# Mutating an antibody against a YlxR domain-containing protein

Our target was a YlxR domain-containing protein from Actinomycetota (residues unprefixed): MAITSDTPAPGPVRTCVGCRARAAASELLRVVAGSDAGGTPALVPDPDRRAPGRGAHLHPTLECWELAARRRAFPRALRSGVPLAGAPVEDYLASLHHQSDPQHDRPETGARSS

We began with this antibody Fv (heavy chain H:, light chain L:, each numbered sequentially): VH: QVQLQQSDAELVKPGASVKISCKASGYIFIQYSMHWAKQKPEQGLEWIGYIHPRNGETKYNEKFKGKATLTADKSSSTAYMQLNSLTSEDSAVYFCKRGPYKHWGQGTTLTVSS VL: DIQMTQSPASLSVSVGETVTITCRASENIDDDLAWYQQKQGKSPQLLVYAATNLADGVPSRFSGSGSGTQYSLKINSLQSEDFGSYYCQHEDRHGETFGGGTRLEIK

The predicted pose of the binder on its target:
């Protein structure tokens, strides 16, 4: 069966290190080793997929984050020689809102001014 | 503090439908799947299915397809399970639980009696 | 789908004894196994996750072990508050499966 010209080309498939399910890379958050704002070695979210180096992929939910943390999946996937703090990824995930009414899910610009 | 508060016990006649609620608090509702389980008196636990409130994705144990319908309301942080065409075999305690493991509701007893 | 076979179905023991409960999976589950305790009339409470890790607040007399298809929960120096039912559970992207349960009764 031929794919029609209106069907997007399939993207790369990756495995979520939390739930171990395979999904399109566009559905997953790439995570890399790096540093937090204070210079501490940390897991860093890479939503734009531009960071160099080895990456791991994760459904962008705290559920899959907790699974990955409890299974120690990130040290294994990233081959880090040092402990990596999880707060940047946790904070990024907690800031995401994926409800059916996106206008009500976004912070107002005024909240940033204070 | 994660809390899952289920609706009160139900006494219903055969052939009826019932809708059991599970109100979540203490965490970001759309970040975690909600699972349901059945426990008949003096028997073990049986998984019914899950819903992920982020995108409405559901998955069911084959035994419960057509019997159970899972929904979620993001605005009230409440998951629901509807059970249809009730018989005495549906008499049980029903639990909601947040994925992954650990967080359970208190259970809702359903009695189907002529 | 994965089947979980738990044994024994019931056990009558005295305070101070050591108890072992086993759970066998129909295929390799890569340590994706949890143990729960359930008191009558209550919801299940997590004891062990990922086969060997104690949940927060669980006494050290509980331990989980095993790999592949065979897993065990051990309770050393049984206490009066340990009586109740115990369940193993496998959870992955395909769903959840519970063992048949073990009722632990005081002798």
């Amino acid at each position: 069966m031929a794919i029609t010209s209106d069907t997007p080309a399939p993207g790369p498939v990756r495995t979520c290190v939390g739930c171990r399910a395979r999904a399109a890379a566009s559905e997953l958050l790439r995570v890399v080793a790096g540093s937090d704002a204070g210079g501490t070695p940390a897991l860093v979210p890479d939503p734009d997929r531009r960071a160099p180096g080895r990456g791991a992929h994760l459904h962008p939910t705290l559920e899959c984050w907790e699974l990955a943390a409890r299974r120690r999946a990130f040290p294994r996937a990233l081959r880090s020689g040092v402990p990596l703090a999880g707060a940047p990824v946790e904070d990024y995930l907690a800031s995401l809102h994926h409800q059916s009414d996106p206008q009500h899910d976004r912070p107002e610009t005024g909240a940033r001014s204070s | 503090q994660v809390q899952l508060q289920q609706s009160d016990a139900e006494l219903v006649k055969p052939g009826a439908s019932v809708k059991i609620s599970c109100k979540a608090s203490g965490y970001i509702f759309i970040q975690y799947s909600m699972h349901w389980a059945k426990q008949k008196p003096e028997q073990g636990l049986e998984w019914i299915g899950y819903i992920h409130p982020r995108n409405g994705e559901t998955k069911y144990n084959e035994k419960f397809k057509g019997k159970a319908t899972l929904t979620a309301d993001k605005s009230s942080s409440t998951a629901y399970m509807q059970l249809n065409s009730l018989t005495s075999e549906d008499s049980a305690v029903y639990f909601c639980k947040r994925g992954p493991y650990k967080h359970w509701g208190q259970g809702t007893t359903l009695t189907v009696s002529s | 789908d994965i089947q979980m076979t738990q044994s024994p179905a019931s056990l009558s023991v005295s305070v101070g004894e050591t108890v072992t409960i086993t759970c066998r999976a129909s295929e390799n589950i890569d340590d994706d196994l949890a143990w729960y305790q359930q008191k009558q009339g209550k919801s299940p409470q997590l004891l062990v996750y990922a086969a060997t890790n104690l949940a927060d607040g669980v006494p050290s007399r509980f331990s989980g072990s095993g790999s592949g298809t065979q897993y065990s929960l051990k309770i050393n120096s049984l206490q009066s508050e340990d009586f109740g039912s115990y369940y193993c559970q496998h959870e992955d992207r395909h769903g959840e499966t519970f063992g048949g349960g073990t009722r632990l009764e005081i002798k």

Every structure and outcome here came from a computer prediction, and none from a laboratory measurement.

## H:I30T

With H:I30T, the binder was predicted to grip the target better. The isoleucine, in CDR-H1, had rested against the target's H97. Threonine hydrogen-bonded to that histidine instead, and as the pose shifted, H:I28 settled against it too. A histidine ring offers both polar nitrogens and a flat face, so serving both plausibly helped. This mutant became our baseline.

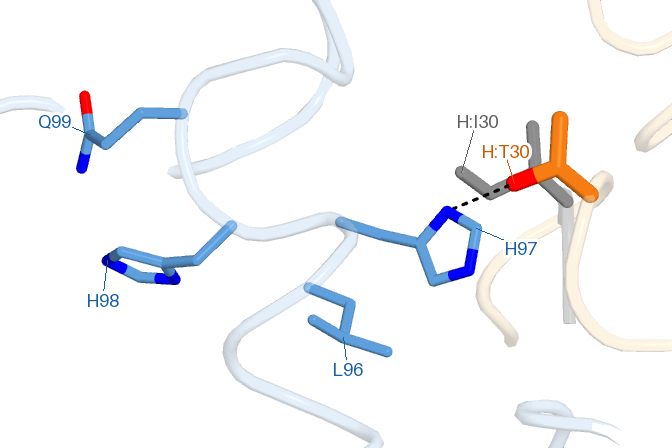
H:I30T near target H97, with the old side chain gray, the new one orange and target residues blue. Throughout, dashed lines are the polar contacts of just the one model drawn; the description keeps to bonds found in a majority of the models.

## H:H52N, H:Y101K, L:A50F and L:E91N

Once the binder acquired H:H52N, H:Y101K, L:A50F and L:E91N, the complex was expected to be far less stable. H:H52 had grazed T61 and E63, and L:E91 had sat near the like-charged E63. H:Y101 had leaned on R70, which L:A50 just reached. The mutant could not be placed reliably. Lysine or bulky phenylalanine beside the positive R70 might have been responsible, but no mutation was isolated. We kept the baseline.

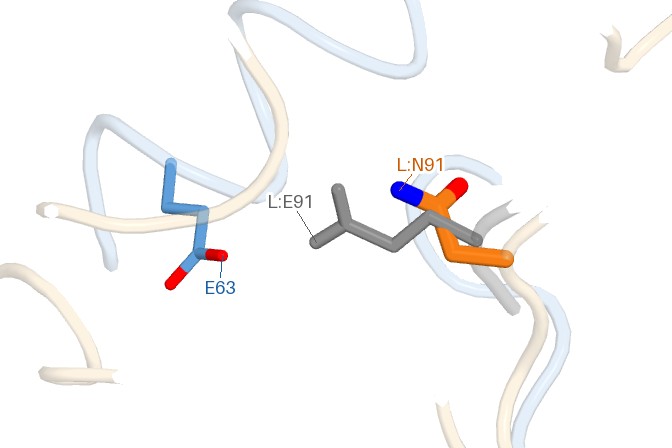
L:E91N and target E63, with the mutant laid onto the earlier pose.

## H:S33D

All told, the H:S33D mutant was modelled as binding far more weakly. This CDR-H1 serine had hydrogen-bonded to E63 through both backbone and side chain. With aspartate, no dependable pose emerged, probably because a hydrogen-bond donor had become a negative charge facing another. The serine stayed.

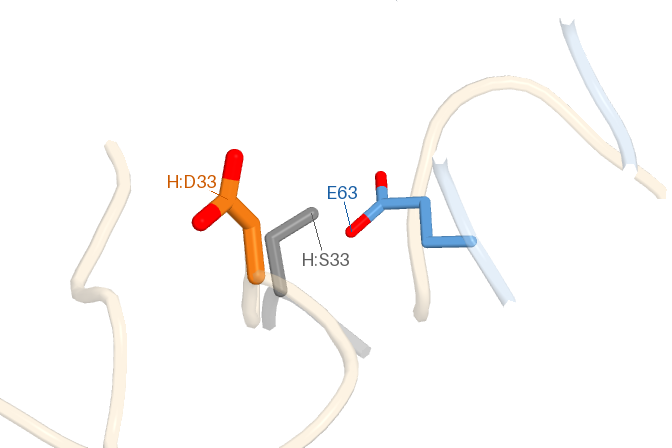
H:S33D and target E63, with the mutant laid onto the earlier pose.

## L:D32N

With L:D32N, the predicted grip was far worse. The aspartate, in CDR-L1, had formed salt bridges with R20 and R71. Asparagine has nearly the same shape but no charge, and it left the binder's placement uncertain. That pointed to the charge as what mattered, and the baseline kept its aspartate.

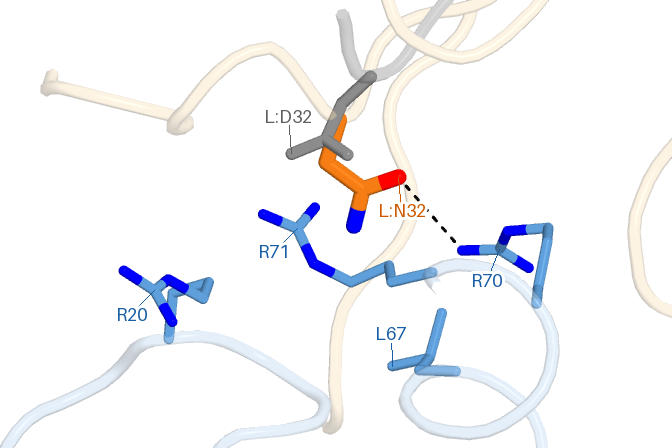
L:D32N among target R20, L67, R70 and R71.

## H:Y32D

When the binder took on H:Y32D, the computed complex was far less stable. Back in CDR-H1, the tyrosine had lain against L62, E63 and E66 and hydrogen-bonded to E66. Aspartate gave no trustworthy pose. It presumably cost the ring's packing while bringing an acid to an already acidic patch, and it was not carried forward.

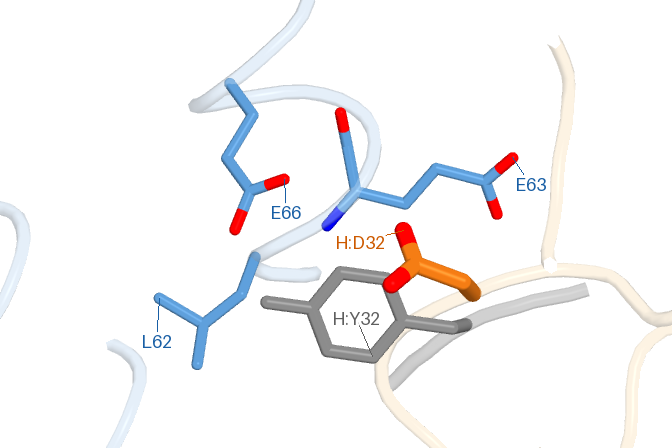
H:Y32D laid onto the earlier pose, beside target L62, E63 and E66.

## H:H52Q, H:Y101L, L:R93K and L:G95L

Taken together, H:H52Q, H:Y101L, L:R93K and L:G95L gave a mutant predicted to bind far more strongly. In CDR-L3, L:R93 had only skimmed C19, R20 and A21 in the baseline. The lysine nestled against R20 and A21, and its backbone hydrogen-bonded to that of C19. In the shifted pose, neighbouring L:H94 met C19 and E63 and hydrogen-bonded to E63.

The other sites did little directly. H:Q52 kept a faint touch on E63 but lost T61, H:L101 had less contact with R70 than the tyrosine, and L:L95, like the glycine, made no lasting contact. L:D30 also let go of R20, and L:Y49 of R70. A better-seated CDR-L3 seemed the likeliest explanation, though no single mutation could take the credit. All four entered the baseline.

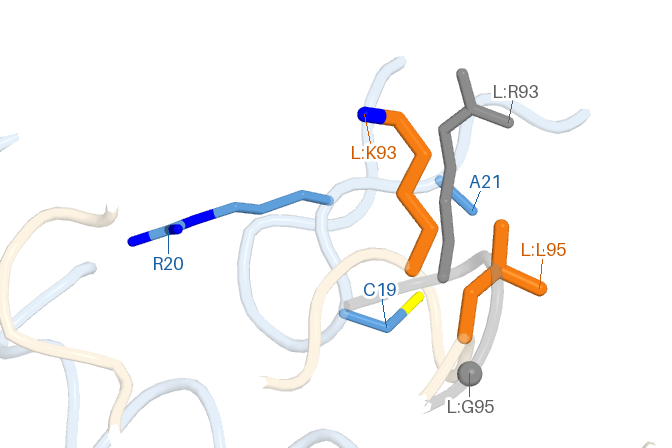
L:R93K and L:G95L with target C19, R20 and A21.

## H:P100D

With H:P100D, the binder was expected to hold the target far less well. This CDR-H3 proline had fitted against E63 and L67. Aspartate merely brushed R70, in a different pose altogether. A carboxylate was probably a poor partner for a glutamate and a leucine, and we kept the proline.

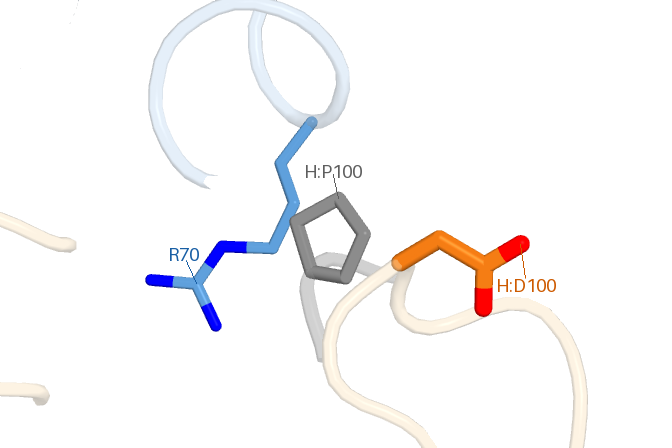
H:P100D near target R70, with the old binder laid onto the new pose.

## H:R54K, H:R98A, H:L101A and L:D32S

Given H:R54K, H:R98A, H:L101A and L:D32S, the complex was predicted to be far less stable. H:R54, in CDR-H2, had rested on T61, and H:L101 had grazed R70. H:R98, salt-bridged to E66 at the start, had no persistent contact by now. The mutant found no convincing pose. Losing the charge of L:D32 between R20 and R71 was a natural suspect after L:D32N, though the others could have contributed. The baseline stood.

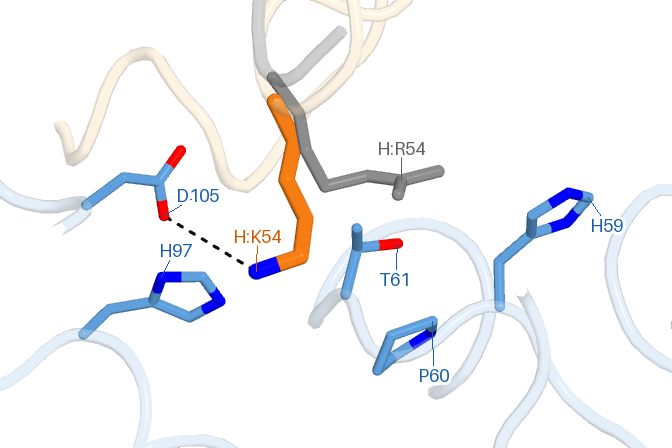
H:R54K near target H59, P60 and T61.

## L:D32E

Overall, the L:D32E mutant bound about the same in the prediction. Glutamate preserved the salt bridges to R20 and R71, lay along both arginines and added a bridge to R70. L:Y49 regained R70, while a backbone hydrogen bond between L:E91 and R71 disappeared. Apparently either acid suited this basic patch, and the extra contacts brought no clear benefit. The baseline retained aspartate.

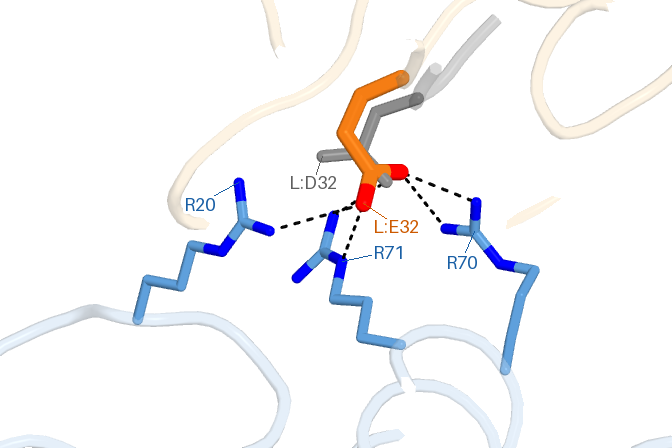
L:D32E with target R20, R70 and R71.

## H:Y27F

With H:Y27F, the modelled grip was about the same. Neither ring at this CDR-H1 position engaged the target consistently, so the hydroxyl seemed dispensable. Elsewhere L:Y49 returned to R70, without evident advantage. The baseline was unchanged.

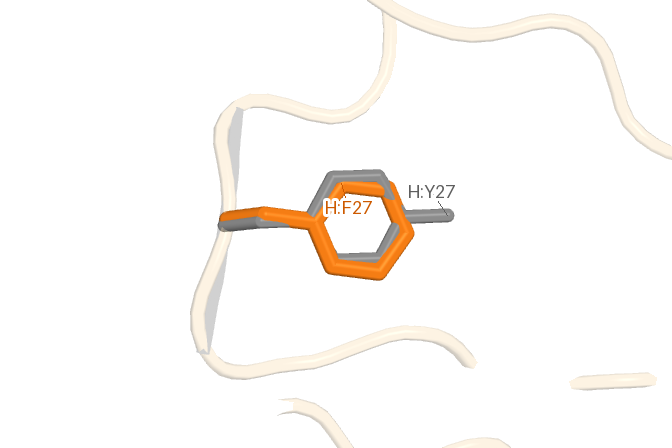
H:Y27F, with the old binder laid onto the new pose and no target residue close enough to draw.

## H:I28Y, H:T30V, H:R98V and H:G99K

After the binder acquired H:I28Y, H:T30V, H:R98V and H:G99K, the complex was expected to be much less stable. H:I28 and H:T30 had held H97, H:G99 had just reached E63, and H:R98 had lacked a regular target partner. No reliable pose remained. Valine could not supply threonine's side-chain hydrogen bond, and replacing glycine might have distorted CDR-H3, but we could not separate those effects. None was kept.

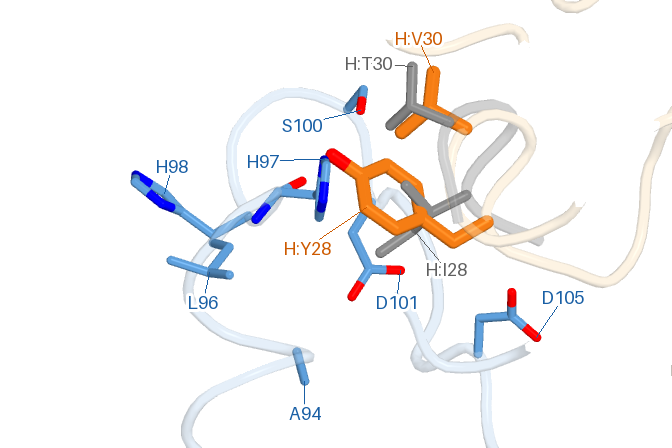
H:I28Y and H:T30V laid onto the earlier pose, near target A94, L96, H97 and H98.

## H:R54T, H:R98A, H:G99L and L:D92G

All told, the mutant with H:R54T, H:R98A, H:G99L and L:D92G was computed to bind far more weakly. Only H:R54 had made substantial contact, with T61. H:G99 had lightly touched E63, and L:D92 had skirted C19, R20 and R71. Those modest contacts hardly explained why the binder's position became uncertain, so altered loop shapes were one possibility. We stayed with the baseline.

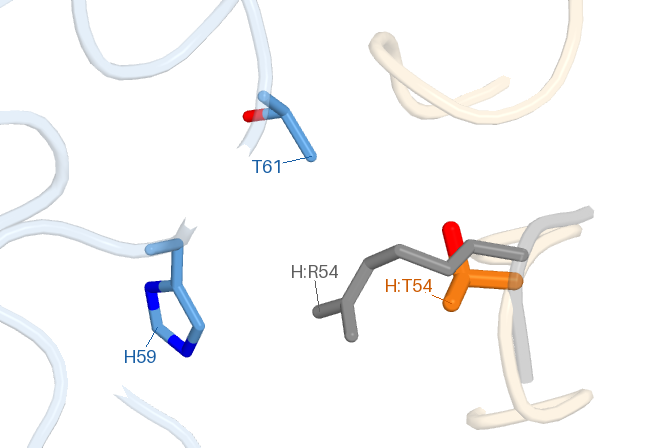
H:R54T laid onto the earlier pose, beside target H59 and T61.

## H:Y32W

With H:Y32W, the binder was predicted to grip far worse. Tryptophan still lay against E66 but lost tyrosine's hydrogen bond and its contacts with L62 and E63. As the pose shifted, H:P100 reached E66 and R70, and L:E91 bridged to R70. However, H:T30 and H:Q31 released H97, and H:Q31 lost its bond to the L93 backbone. The larger ring seemed to have dislodged CDR-H1, and tyrosine remained.

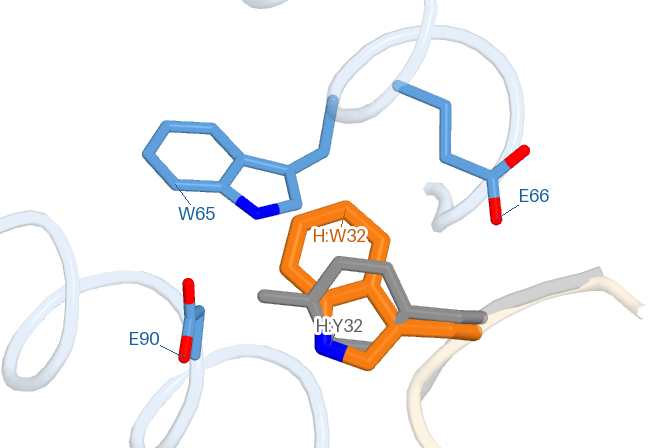
H:Y32W near target W65, E66 and E90, with the old binder laid onto the new pose.

## H:R54N, H:R98I, H:G99L and L:D32E

Once H:R54N, H:R98I, H:G99L and L:D32E were in place, the modelled complex was far less stable. H:R54 had contacted T61, and L:D32 had paired with R20 and R71, but now there was no credible pose. Since L:D32E alone had been tolerated, suspicion fell on the heavy chain. Every mutant replacing H:R98 had fared badly, perhaps because it supported CDR-H3, yet it had never been changed alone. The baseline held.

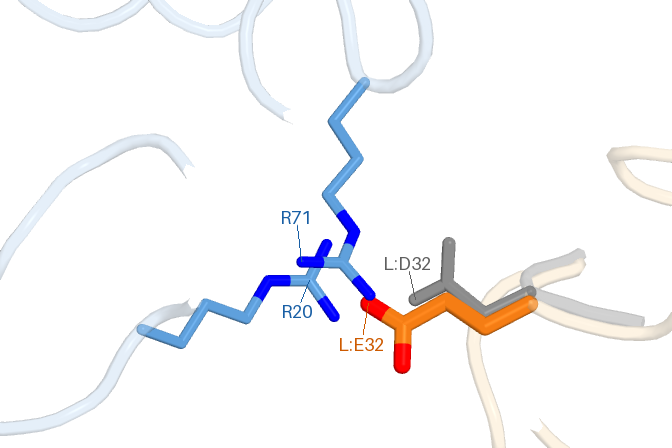
L:D32E laid onto the earlier pose, with target R20 and R71.

## H:Q31M

On balance, the H:Q31M mutant was expected to bind much more weakly. This CDR-H1 glutamine had hydrogen-bonded to the backbones of L62 and L93, touched L62 and H97, and bonded backbone to backbone with E63. Methionine lay against L62, E90, L93 and A94 in a different pose. Nonpolar contact apparently could not replace the amide's directional bonds. We kept glutamine.

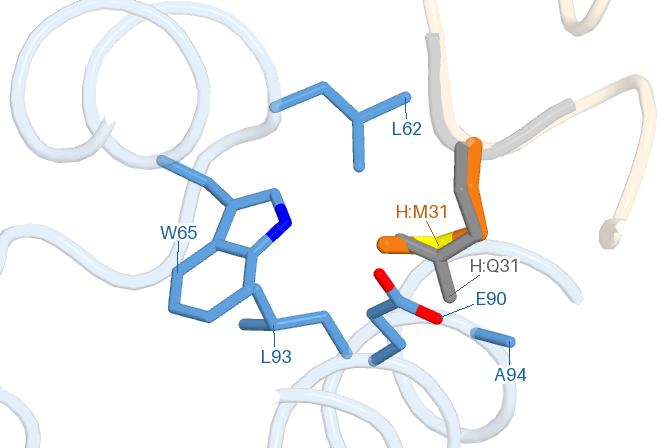
H:Q31M among target L62, E90, L93 and A94, with the old binder laid onto the new pose.

## L:K93I

With L:K93I, the computed grip was far worse. Lysine had lain along R20 and A21, its backbone bonded to C19. Isoleucine sat against C19, E63 and L67 instead. In the shifted pose, L:H94 gained A21 but lost its hydrogen bond to E63, and L:E91 lost its salt bridge and backbone bond to R71. The branched, nonpolar side chain probably reseated CDR-L3. Lysine stayed.

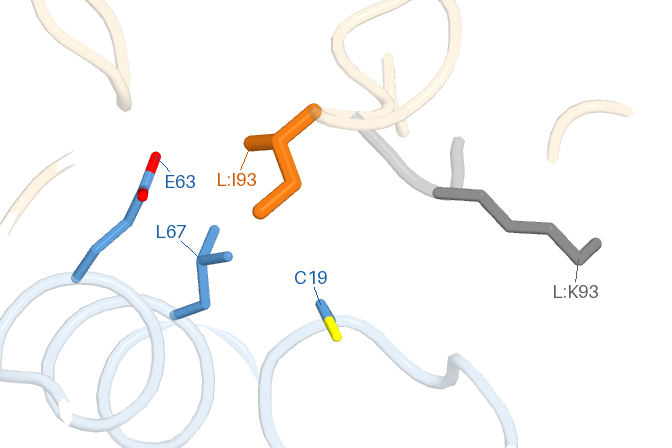
L:K93I near target C19, E63 and L67, with the old binder laid onto the new pose.

## H:Y27G, H:T30Q, H:R54Q and H:P100G

When the binder acquired H:Y27G, H:T30Q, H:R54Q and H:P100G, the complex was predicted to be far less stable. H:G27, like the tyrosine, made no lasting contact. H:Q30 only brushed H97 where threonine had hydrogen-bonded, H:Q54 scarcely reached T61, and H:G100 lost L67 and only grazed E63. The pose shifted, restoring L:Y49 against R70 but breaking the salt bridge from L:E91 to R71. Several small losses may have added up, and none of these mutations was adopted.

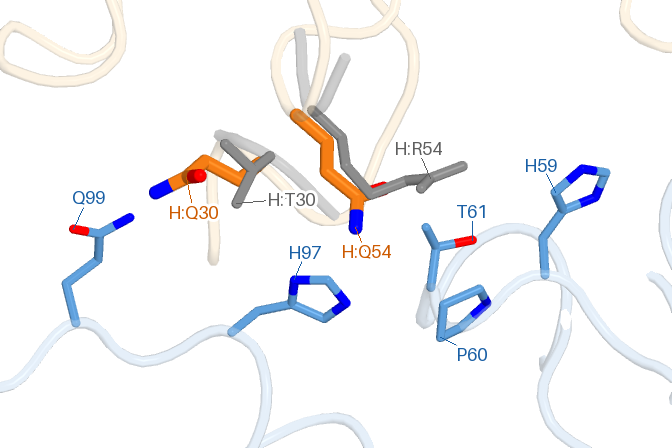
H:R54Q and H:T30Q near target H59, P60, T61, H97 and Q99.

## H:I30T, H:H52Q, H:Y101L, L:R93K and L:G95L together

The best design carried these five mutations. It was predicted to bind far better than the starting antibody, with a confidently modelled interface.

Its sequence was: VH: QVQLQQSDAELVKPGASVKISCKASGYIFTQYSMHWAKQKPEQGLEWIGYIQPRNGETKYNEKFKGKATLTADKSSSTAYMQLNSLTSEDSAVYFCKRGPLKHWGQGTTLTVSS VL: DIQMTQSPASLSVSVGETVTITCRASENIDDDLAWYQQKQGKSPQLLVYAATNLADGVPSRFSGSGSGTQYSLKINSLQSEDFGSYYCQHEDKHLETFGGGTRLEIK

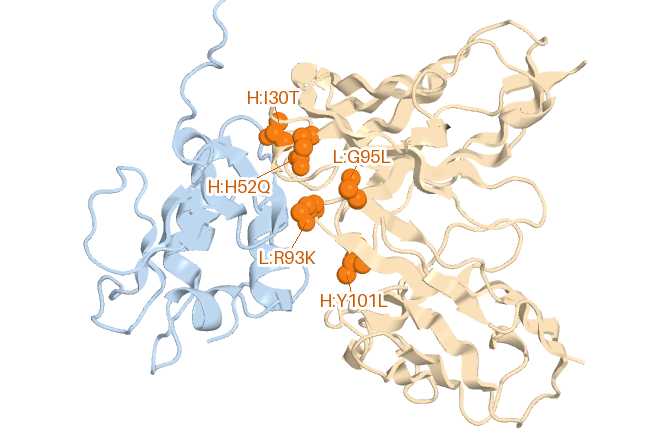
The whole final complex, with the target pale blue, the binder pale orange and side chains that differ from the start as orange spheres.

So what did this target want from a binder? In CDR-H1, the predictions favored well-fitted hydrogen bonders: H:T30 at H97, supported by nonpolar H:I28, the H:Q31 amide at the L62 and L93 backbones, the H:Y32 phenol at E66, and the H:S33 hydroxyl at E63. Nearby, compact H:P100 covered E63 and L67, and H:R54 met T61, although that arginine was never tested alone.

On the light chain, they favored an acid of either length at L:32, facing R20 and R71. They also favored a CDR-L3 with acidic L:E91 at R71, long, unbranched L:K93 along C19 to A21, and L:H94 hydrogen-bonding to E63.

The predictions argued against adding acids at H:32, H:33 or H:100 near E63, neutralizing L:32, enlarging the ring at H:32, or putting nonpolar replacements at H:31 or L:93. Changing H:R98 or H:G99 also looked risky, though that warning came only from combined mutations.